Engineer: The target is a two-component system response regulator from Acuticoccus, possibly just one domain of it: MRVLVVEDEPHIAEAVTFLLEREGHQVTVVASGADAGAAVGGCDLLVLDIMLPGRSGFDIARDVLALAQRPKICVLTAKGQKEDRERMLKMGVDAFVSKPFSNSELMETVRGLAAP

The starting binder is a nanobody of 122 residues: QLQLVESGGGLVQPGGSLRLSCEASGFTFSKRAMGWYRQAPGKQRELVAFILVLGTLIYADSVKGRFTISRDNAKNTVYLQMNSLRPEDTAIYYCATQERREGGVTRATWYWGKGTPVTVSS

Backbone model:
Amino acid sequence: MRVLVVEDEPHIAEAVTFLLEREGHQVTVVASGADAGAAVGGCDLLVLDIMLPGRSGFDIARDVLALAQRPKICVLTAKGQKEDRERMLKMGVDAFVSKPFSNSELMETVRGLAAP
Amino acid sequence: QLQLVESGGGLVQPGGSLRLSCEASGFTFSKRAMGWYRQAPGKQRELVAFILVLGTLIYADSVKGRFTISRDNAKNTVYLQMNSLRPEDTAIYYCATQERREGGVTRATWYWGKGTPVTVSS
Repeated sequence: MRVLVVEDEPHIAEAVTFLLEREGHQVTVVASGADAGAAVGGCDLLVLDIMLPGRSGFDIARDVLALAQRPKICVLTAKGQKEDRERMLKMGVDAFVSKPFSNSELMETVRGLAAP
Repeated sequence: QLQLVESGGGLVQPGGSLRLSCEASGFTFSKRAMGWYRQAPGKQRELVAFILVLGTLIYADSVKGRFTISRDNAKNTVYLQMNSLRPEDTAIYYCATQERREGGVTRATWYWGKGTPVTVSS
């Protein structure tokens, strides 16, 4: 898959990129929500940190969900953000992964989204 | 030309320890993710541990808490300290690195050493 990662914390971004590329995915990283819109049209999966500076991860997910041909969306969220998780699920995002995440948790989620 | 040379493998009893070393040459060591994969007989090669460019550590769940990866950039060497070894850790251990392409988009090209065998048995 072509994967867009929207994550401003560089250690998290490089870990996610490493794990996805090990599985054979093509990964593009943007560090801000402002840059996400230009990149989203070319991807099959959006991995989106909800805790971005500036533009809300909720607003990005809403805009992406409104696209006629949209990627699947996996949201990265902080532990204990139950209300944000429920809100995003009601909007129709495809999956959640809590930070900190294990390798297996992230990759099992992504594999589930790659399945037809 | 890129070379990865592993050493430190051998036969060890369950509960024992080994320290693997990988000396690297032919690239700018400090700008590369470095680490270890392993392959047991009849299985696919699997991730063991990696240290990424920014120092982020990646461990397989099966080795977390028992194995420690480290690097010494002055010696162009990556190490794997393996403690509390189990028979399930028996495999050929391969040093590996990821090549980074210019232009800002990360694409993985992987390079492997010849491997060093580790056997954990009574």

How does it sit on the target?

Analyst: Every structure and outcome here is a computed prediction, not an assay measurement. Numbering runs sequentially along each chain, without an antibody scheme.

The binder sits mainly on one target helix. Its L47, F50, L52, I58 and W110 surround the target's F18, while its Y37 and L47 rest against target R22. In CDR2, L54 and T56 hydrogen-bond to target E14, and T56 also to H11. Binder Y59 and D61 add hydrogen bonds to target N103 and S104, respectively. Each trial is compared with the parent, meaning the best design so far.

Engineer: What does R107T do in CDR3?

Analyst: It makes no real difference in the prediction, and the parent stays. Neither the long, charged arginine nor the short threonine keeps a steady contact with the target.

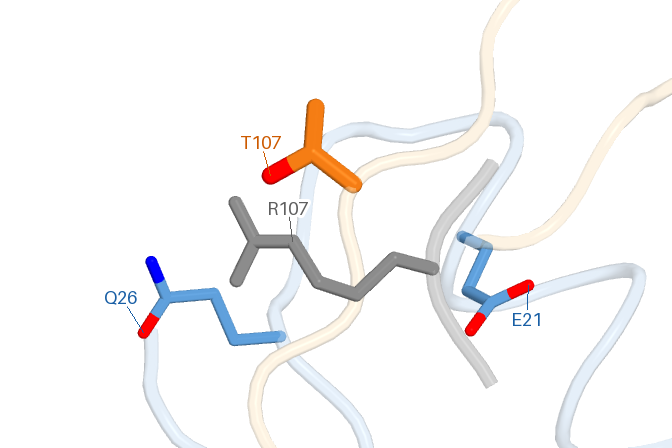
R107T is shown with target E21 and Q26, with the old side chain gray, the new one orange and target residues blue. Here and below, any dashes link polar atoms that lie close in one sampled model; the text counts only contacts that most of the models share.

Engineer: And T56Y, in CDR2?

Analyst: That is computed to be unfavorable and is dropped. Threonine lies against target E14 and hydrogen-bonds to it and H11, whereas the tyrosine variant has no reliable placement. Tyrosine carries its hydroxyl much farther out, probably too far for the same partners.

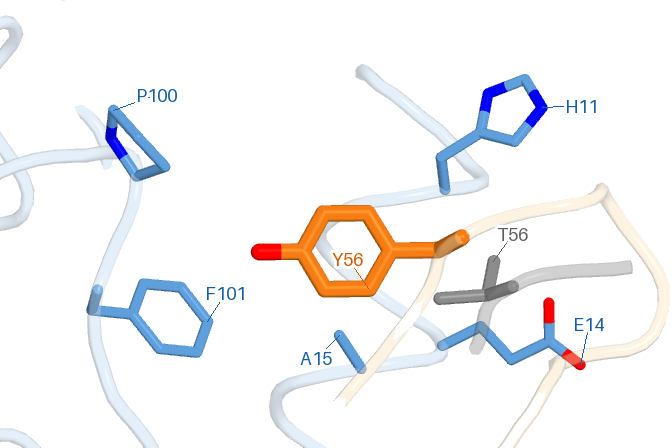
T56Y is shown with target H11, E14, A15, P100 and F101.

Engineer: What about L52D in the same loop?

Analyst: It is predicted to bind more weakly, so leucine stays. L52 packs against target E14 and F18, and with aspartate the pose becomes uncertain. A likely cost is replacing a nonpolar neighbor of the ring with a negative charge beside a glutamate.

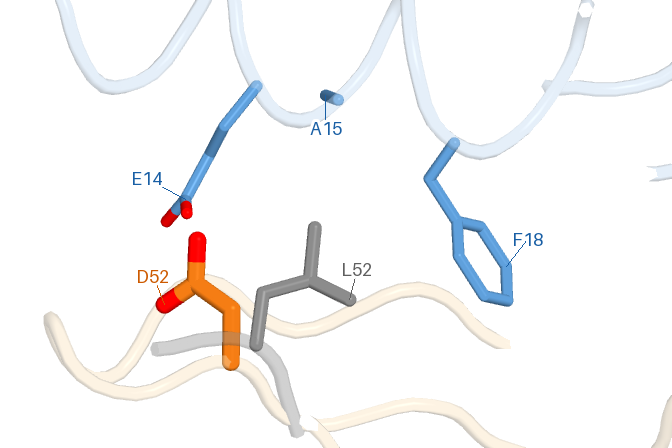
L52D is laid onto the parent's pose beside target E14, A15 and F18.

Engineer: How does G55Y fare?

Analyst: It underperforms in silico and is set aside. This CDR2 glycine only grazes target E14, and the variant cannot be placed with confidence. With so little contact to lose, the trouble may be that the loop accommodates a bulky ring poorly.

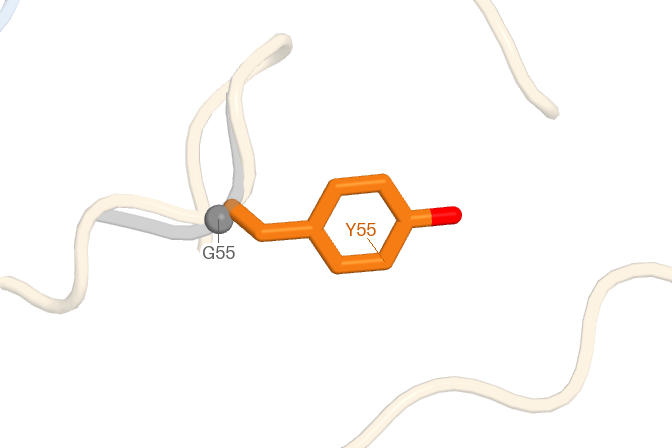
G55Y is shown with no target residue near enough to draw.

Engineer: What happens with F50N?

Analyst: The change is expected to hurt and is not kept. F50, in CDR2, meets target F18, one aromatic ring against another. Small, polar asparagine presumably cannot replace that surface, though its pose is too uncertain to show new contacts.

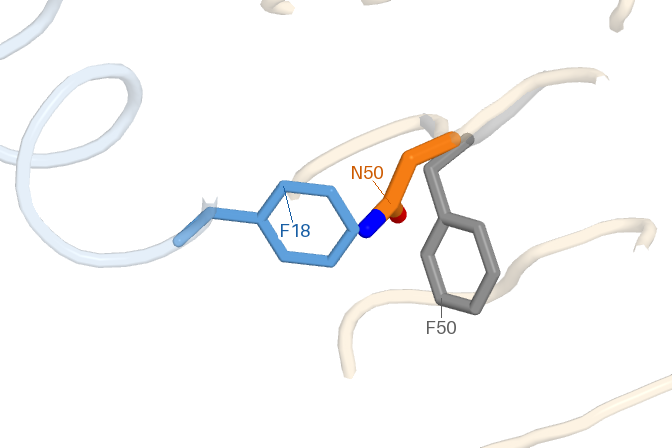
F50N is laid onto the parent's pose beside target F18.

Engineer: And I58R?

Analyst: It comes out behind in the prediction, leaving the starting design as the parent. This CDR2 isoleucine covers target A15 and F18, while the arginine variant finds no dependable pose. A long, charged side chain seems a poor match for that nonpolar patch.

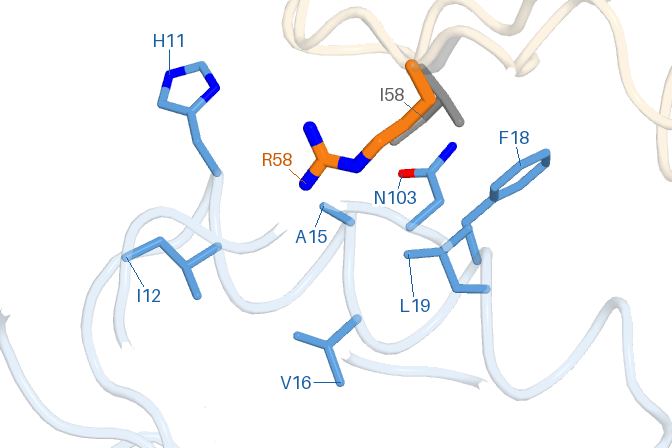
I58R is laid onto the parent's pose among target residues including A15, F18, L19 and N103.

Engineer: Back in CDR3, what does V105Y do?

Analyst: It is predicted to bind more tightly and becomes the parent. Valine only brushes target V27 and T28. Tyrosine lies across R2, V3, Q26, V27 and T28 on the target's strands and reaches C43 in a loop. Elsewhere, the backbone of binder G104 gains a hydrogen bond to target T28, binder R107 meets target Q26, and binder W110 meets target R22. The broad ring appears to anchor CDR3 on a second patch.

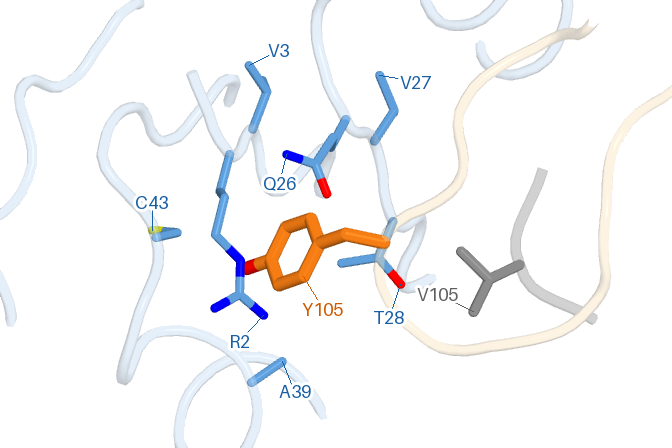
V105Y is shown with the old binder laid onto the new pose, near target residues including R2, V3, Q26, V27, T28 and C43.

Engineer: What does R107T do on this parent?

Analyst: Here it is computed to be favorable and is carried forward. Threonine rests on target Q26 as arginine does, and binder T56 loses a backbone hydrogen bond to target E14, so the contacts do not explain the gain. Perhaps the position matters only once Y105 brings it against the target, which would fit the earlier neutral result.

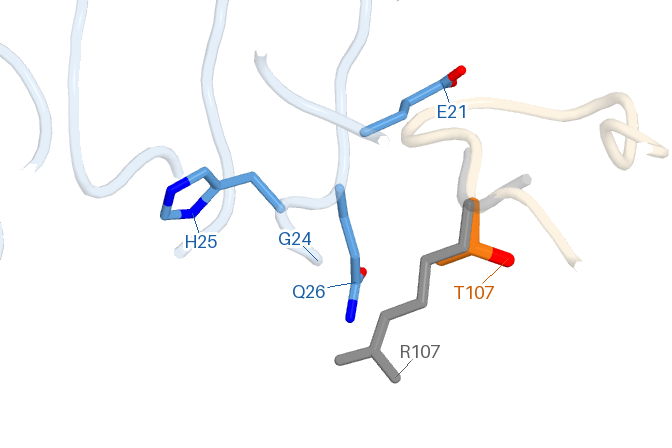
R107T is shown with target E21, G24, H25 and Q26.

Engineer: And T106E, next door?

Analyst: The prediction is about level, so T106 stays. Threonine hydrogen-bonds to target E21 and to the backbone of V27, and also pairs with V27 backbone to backbone. Glutamate merely skims target Q26 and V27. New hydrogen bonds may compensate: binder R100 and Y105 reach the backbones of target V27 and A39, respectively, and binder T107 trades its packing on Q26 for a hydrogen bond.

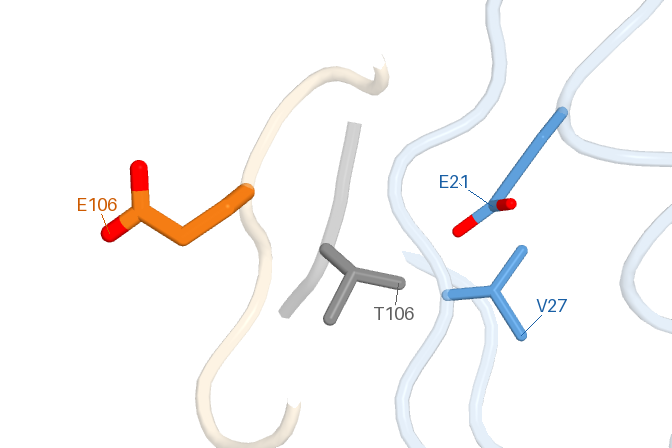
T106E is shown with target E21 and V27.

Engineer: How about V53E, in CDR2?

Analyst: It is predicted to bind far more weakly and is discarded. Either residue hydrogen-bonds to target E14 through its backbone. Binder T56 regains its backbone bond to E14, while binder A108 loses contact with target E21. Those shifts hardly account for so large a drop, and repulsion between the new glutamate and E14 is a plausible cause.

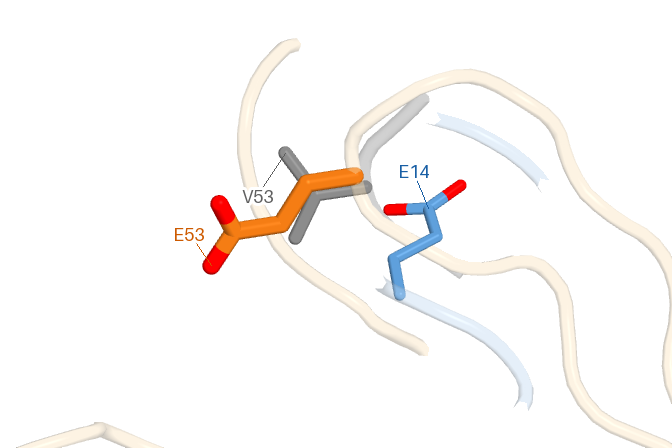
V53E is shown with target E14.

Engineer: What comes of L52I?

Analyst: It underperforms badly in silico, and leucine is retained. In place of leucine's packing on target E14 and F18, there is no trustworthy pose. Isoleucine is the same size and also nonpolar, but branches closer to the backbone. Together with L52D, this suggests the site needs leucine's shape as well as its hydrophobicity.

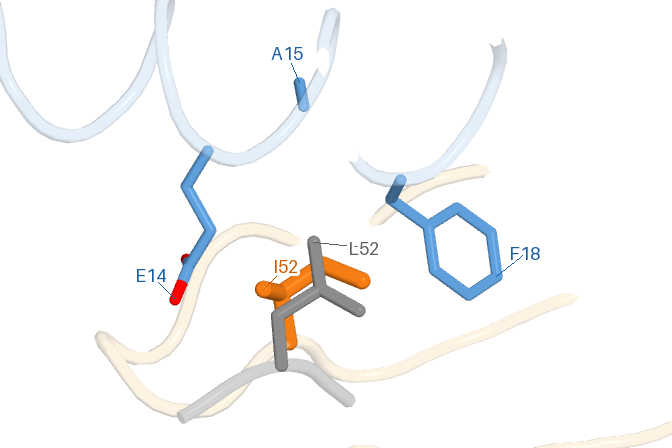
L52I is shown with target E14, A15 and F18.

Engineer: And Y105L, in CDR3?

Analyst: That falls far behind in the prediction, so tyrosine stays. Tyrosine spans the target's strands and C43, whereas the leucine variant has no settled placement. As with valine, nonpolar character alone seems no substitute for a long, flat ring.

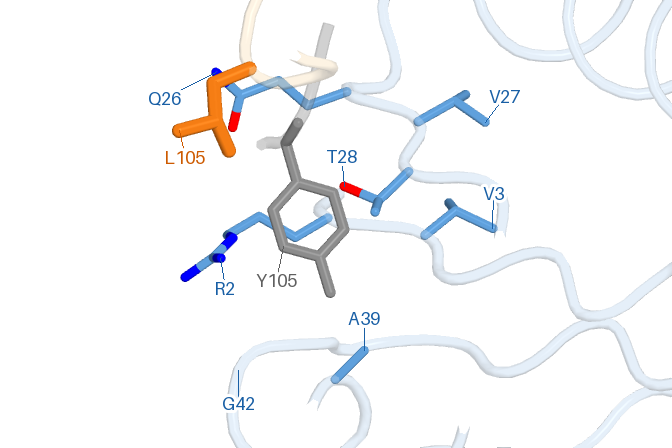
Y105L is shown with target residues including R2, V3, Q26, V27 and T28.

Engineer: What is the result for L54R?

Analyst: It is computed to be strongly unfavorable and is not adopted. At this CDR2 position, both residues touch target P10 and E14 and make a backbone hydrogen bond to E14. The visible loss is elsewhere, a hydrogen bond from binder Q98 to target E21, and the size of the drop remains largely unexplained. Arginine forms no salt bridge with E14, so a nearby opposite charge is no guarantee of a gain.

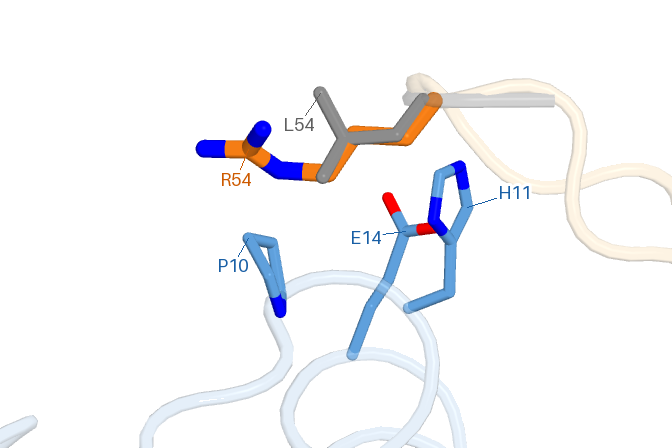
L54R is shown with target P10, H11 and E14.

Engineer: How does W110L turn out?

Analyst: It outperforms the parent in silico and takes its place. In CDR3, tryptophan contacts target F18 and R22, while leucine keeps only R22. Binder A108 gains a backbone hydrogen bond to R22, so the smaller side chain may let the loop settle closer. The bond from binder Q98 to target E21 disappears here too, which argues against that loss alone explaining L54R.

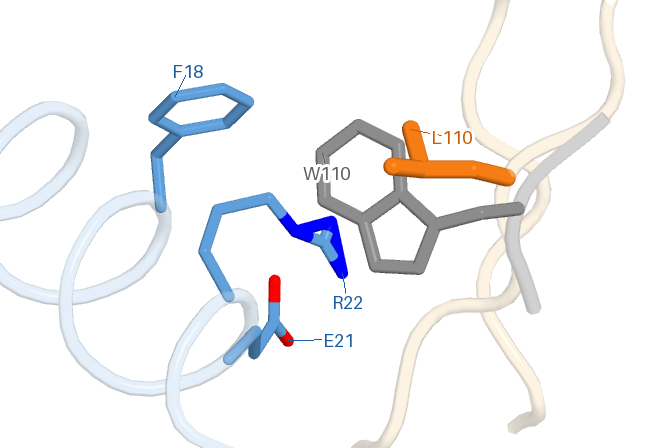
W110L is shown with target F18, E21 and R22.

Engineer: What about G55S, in CDR2?

Analyst: It is computed to be neutral, and glycine remains. Serine, like glycine, scarcely reaches target E14. Set beside G55Y, this suggests that a small side chain fits here but adds little.

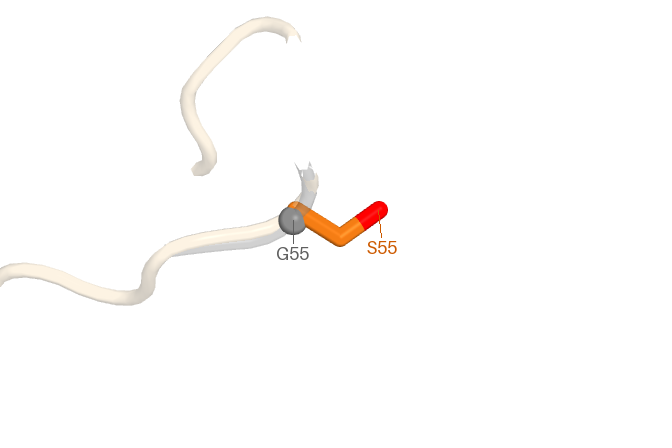
G55S is shown with no target residue within drawing range.

Engineer: And Y105P?

Analyst: Proline is expected to hurt, so the parent is unchanged. Tyrosine's broad contact shrinks to a light touch on target V27 and T28. Binder G104 and T106 lose their hydrogen bonds to target T28 and E21, respectively, and binder T107 comes off Q26. That fits the ring holding its neighbors in place, although proline's backbone constraint may contribute.

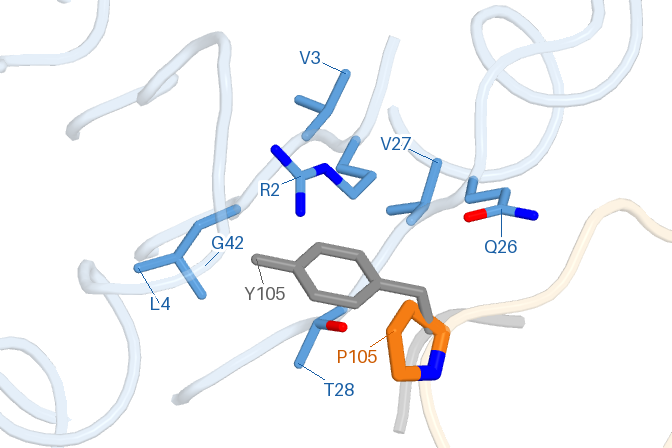
Y105P is shown with target residues including R2, V3, Q26, V27 and T28.

Engineer: Which design is best overall?

Analyst: V105Y+R107T+W110L, which comes out far ahead of the start in the prediction, with a moderately confident interface. Its sequence is: QLQLVESGGGLVQPGGSLRLSCEASGFTFSKRAMGWYRQAPGKQRELVAFILVLGTLIYADSVKGRFTISRDNAKNTVYLQMNSLRPEDTAIYYCATQERREGGYTTATLYWGKGTPVTVSS

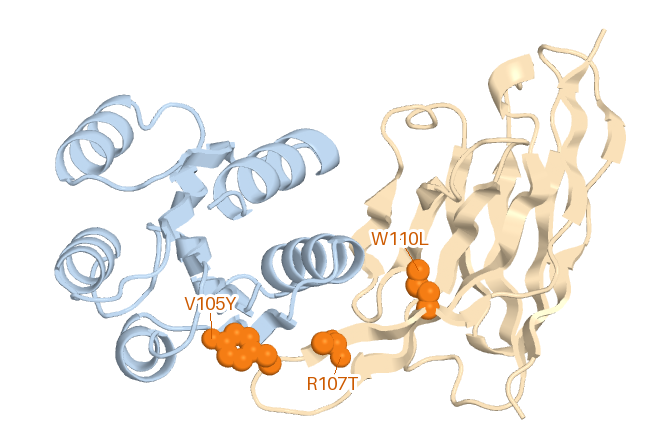
The whole final complex is shown with the target pale blue, the binder pale orange and the side chains changed by V105Y+R107T+W110L as orange spheres.

Engineer: So what does this target want from a binder?

Analyst: The predictions favor covering two patches. On the helix, binder F50, L52 and I58 supply aromatic and aliphatic surface around target F18. Beside target E14, the preference is for nonpolar V53 and L54, which hydrogen-bond through their backbones, a small residue at binder position 55, and the short hydroxyl side chain of T56.

On the target's strands, the predictions favor tyrosine at binder position 105 and, with it present, threonine at 107. Binder T106 pairs with target V27, though glutamate is tolerated in its place. Where CDR3 returns to target R22, leucine is preferred to tryptophan at 110.

The changes to avoid are the tested charges in CDR2, meaning acids at 52 or 53 and arginine at 54 or 58, along with tyrosine at 55 or 56, loss of the ring at 50 or 105, and even the seemingly mild isoleucine at 52.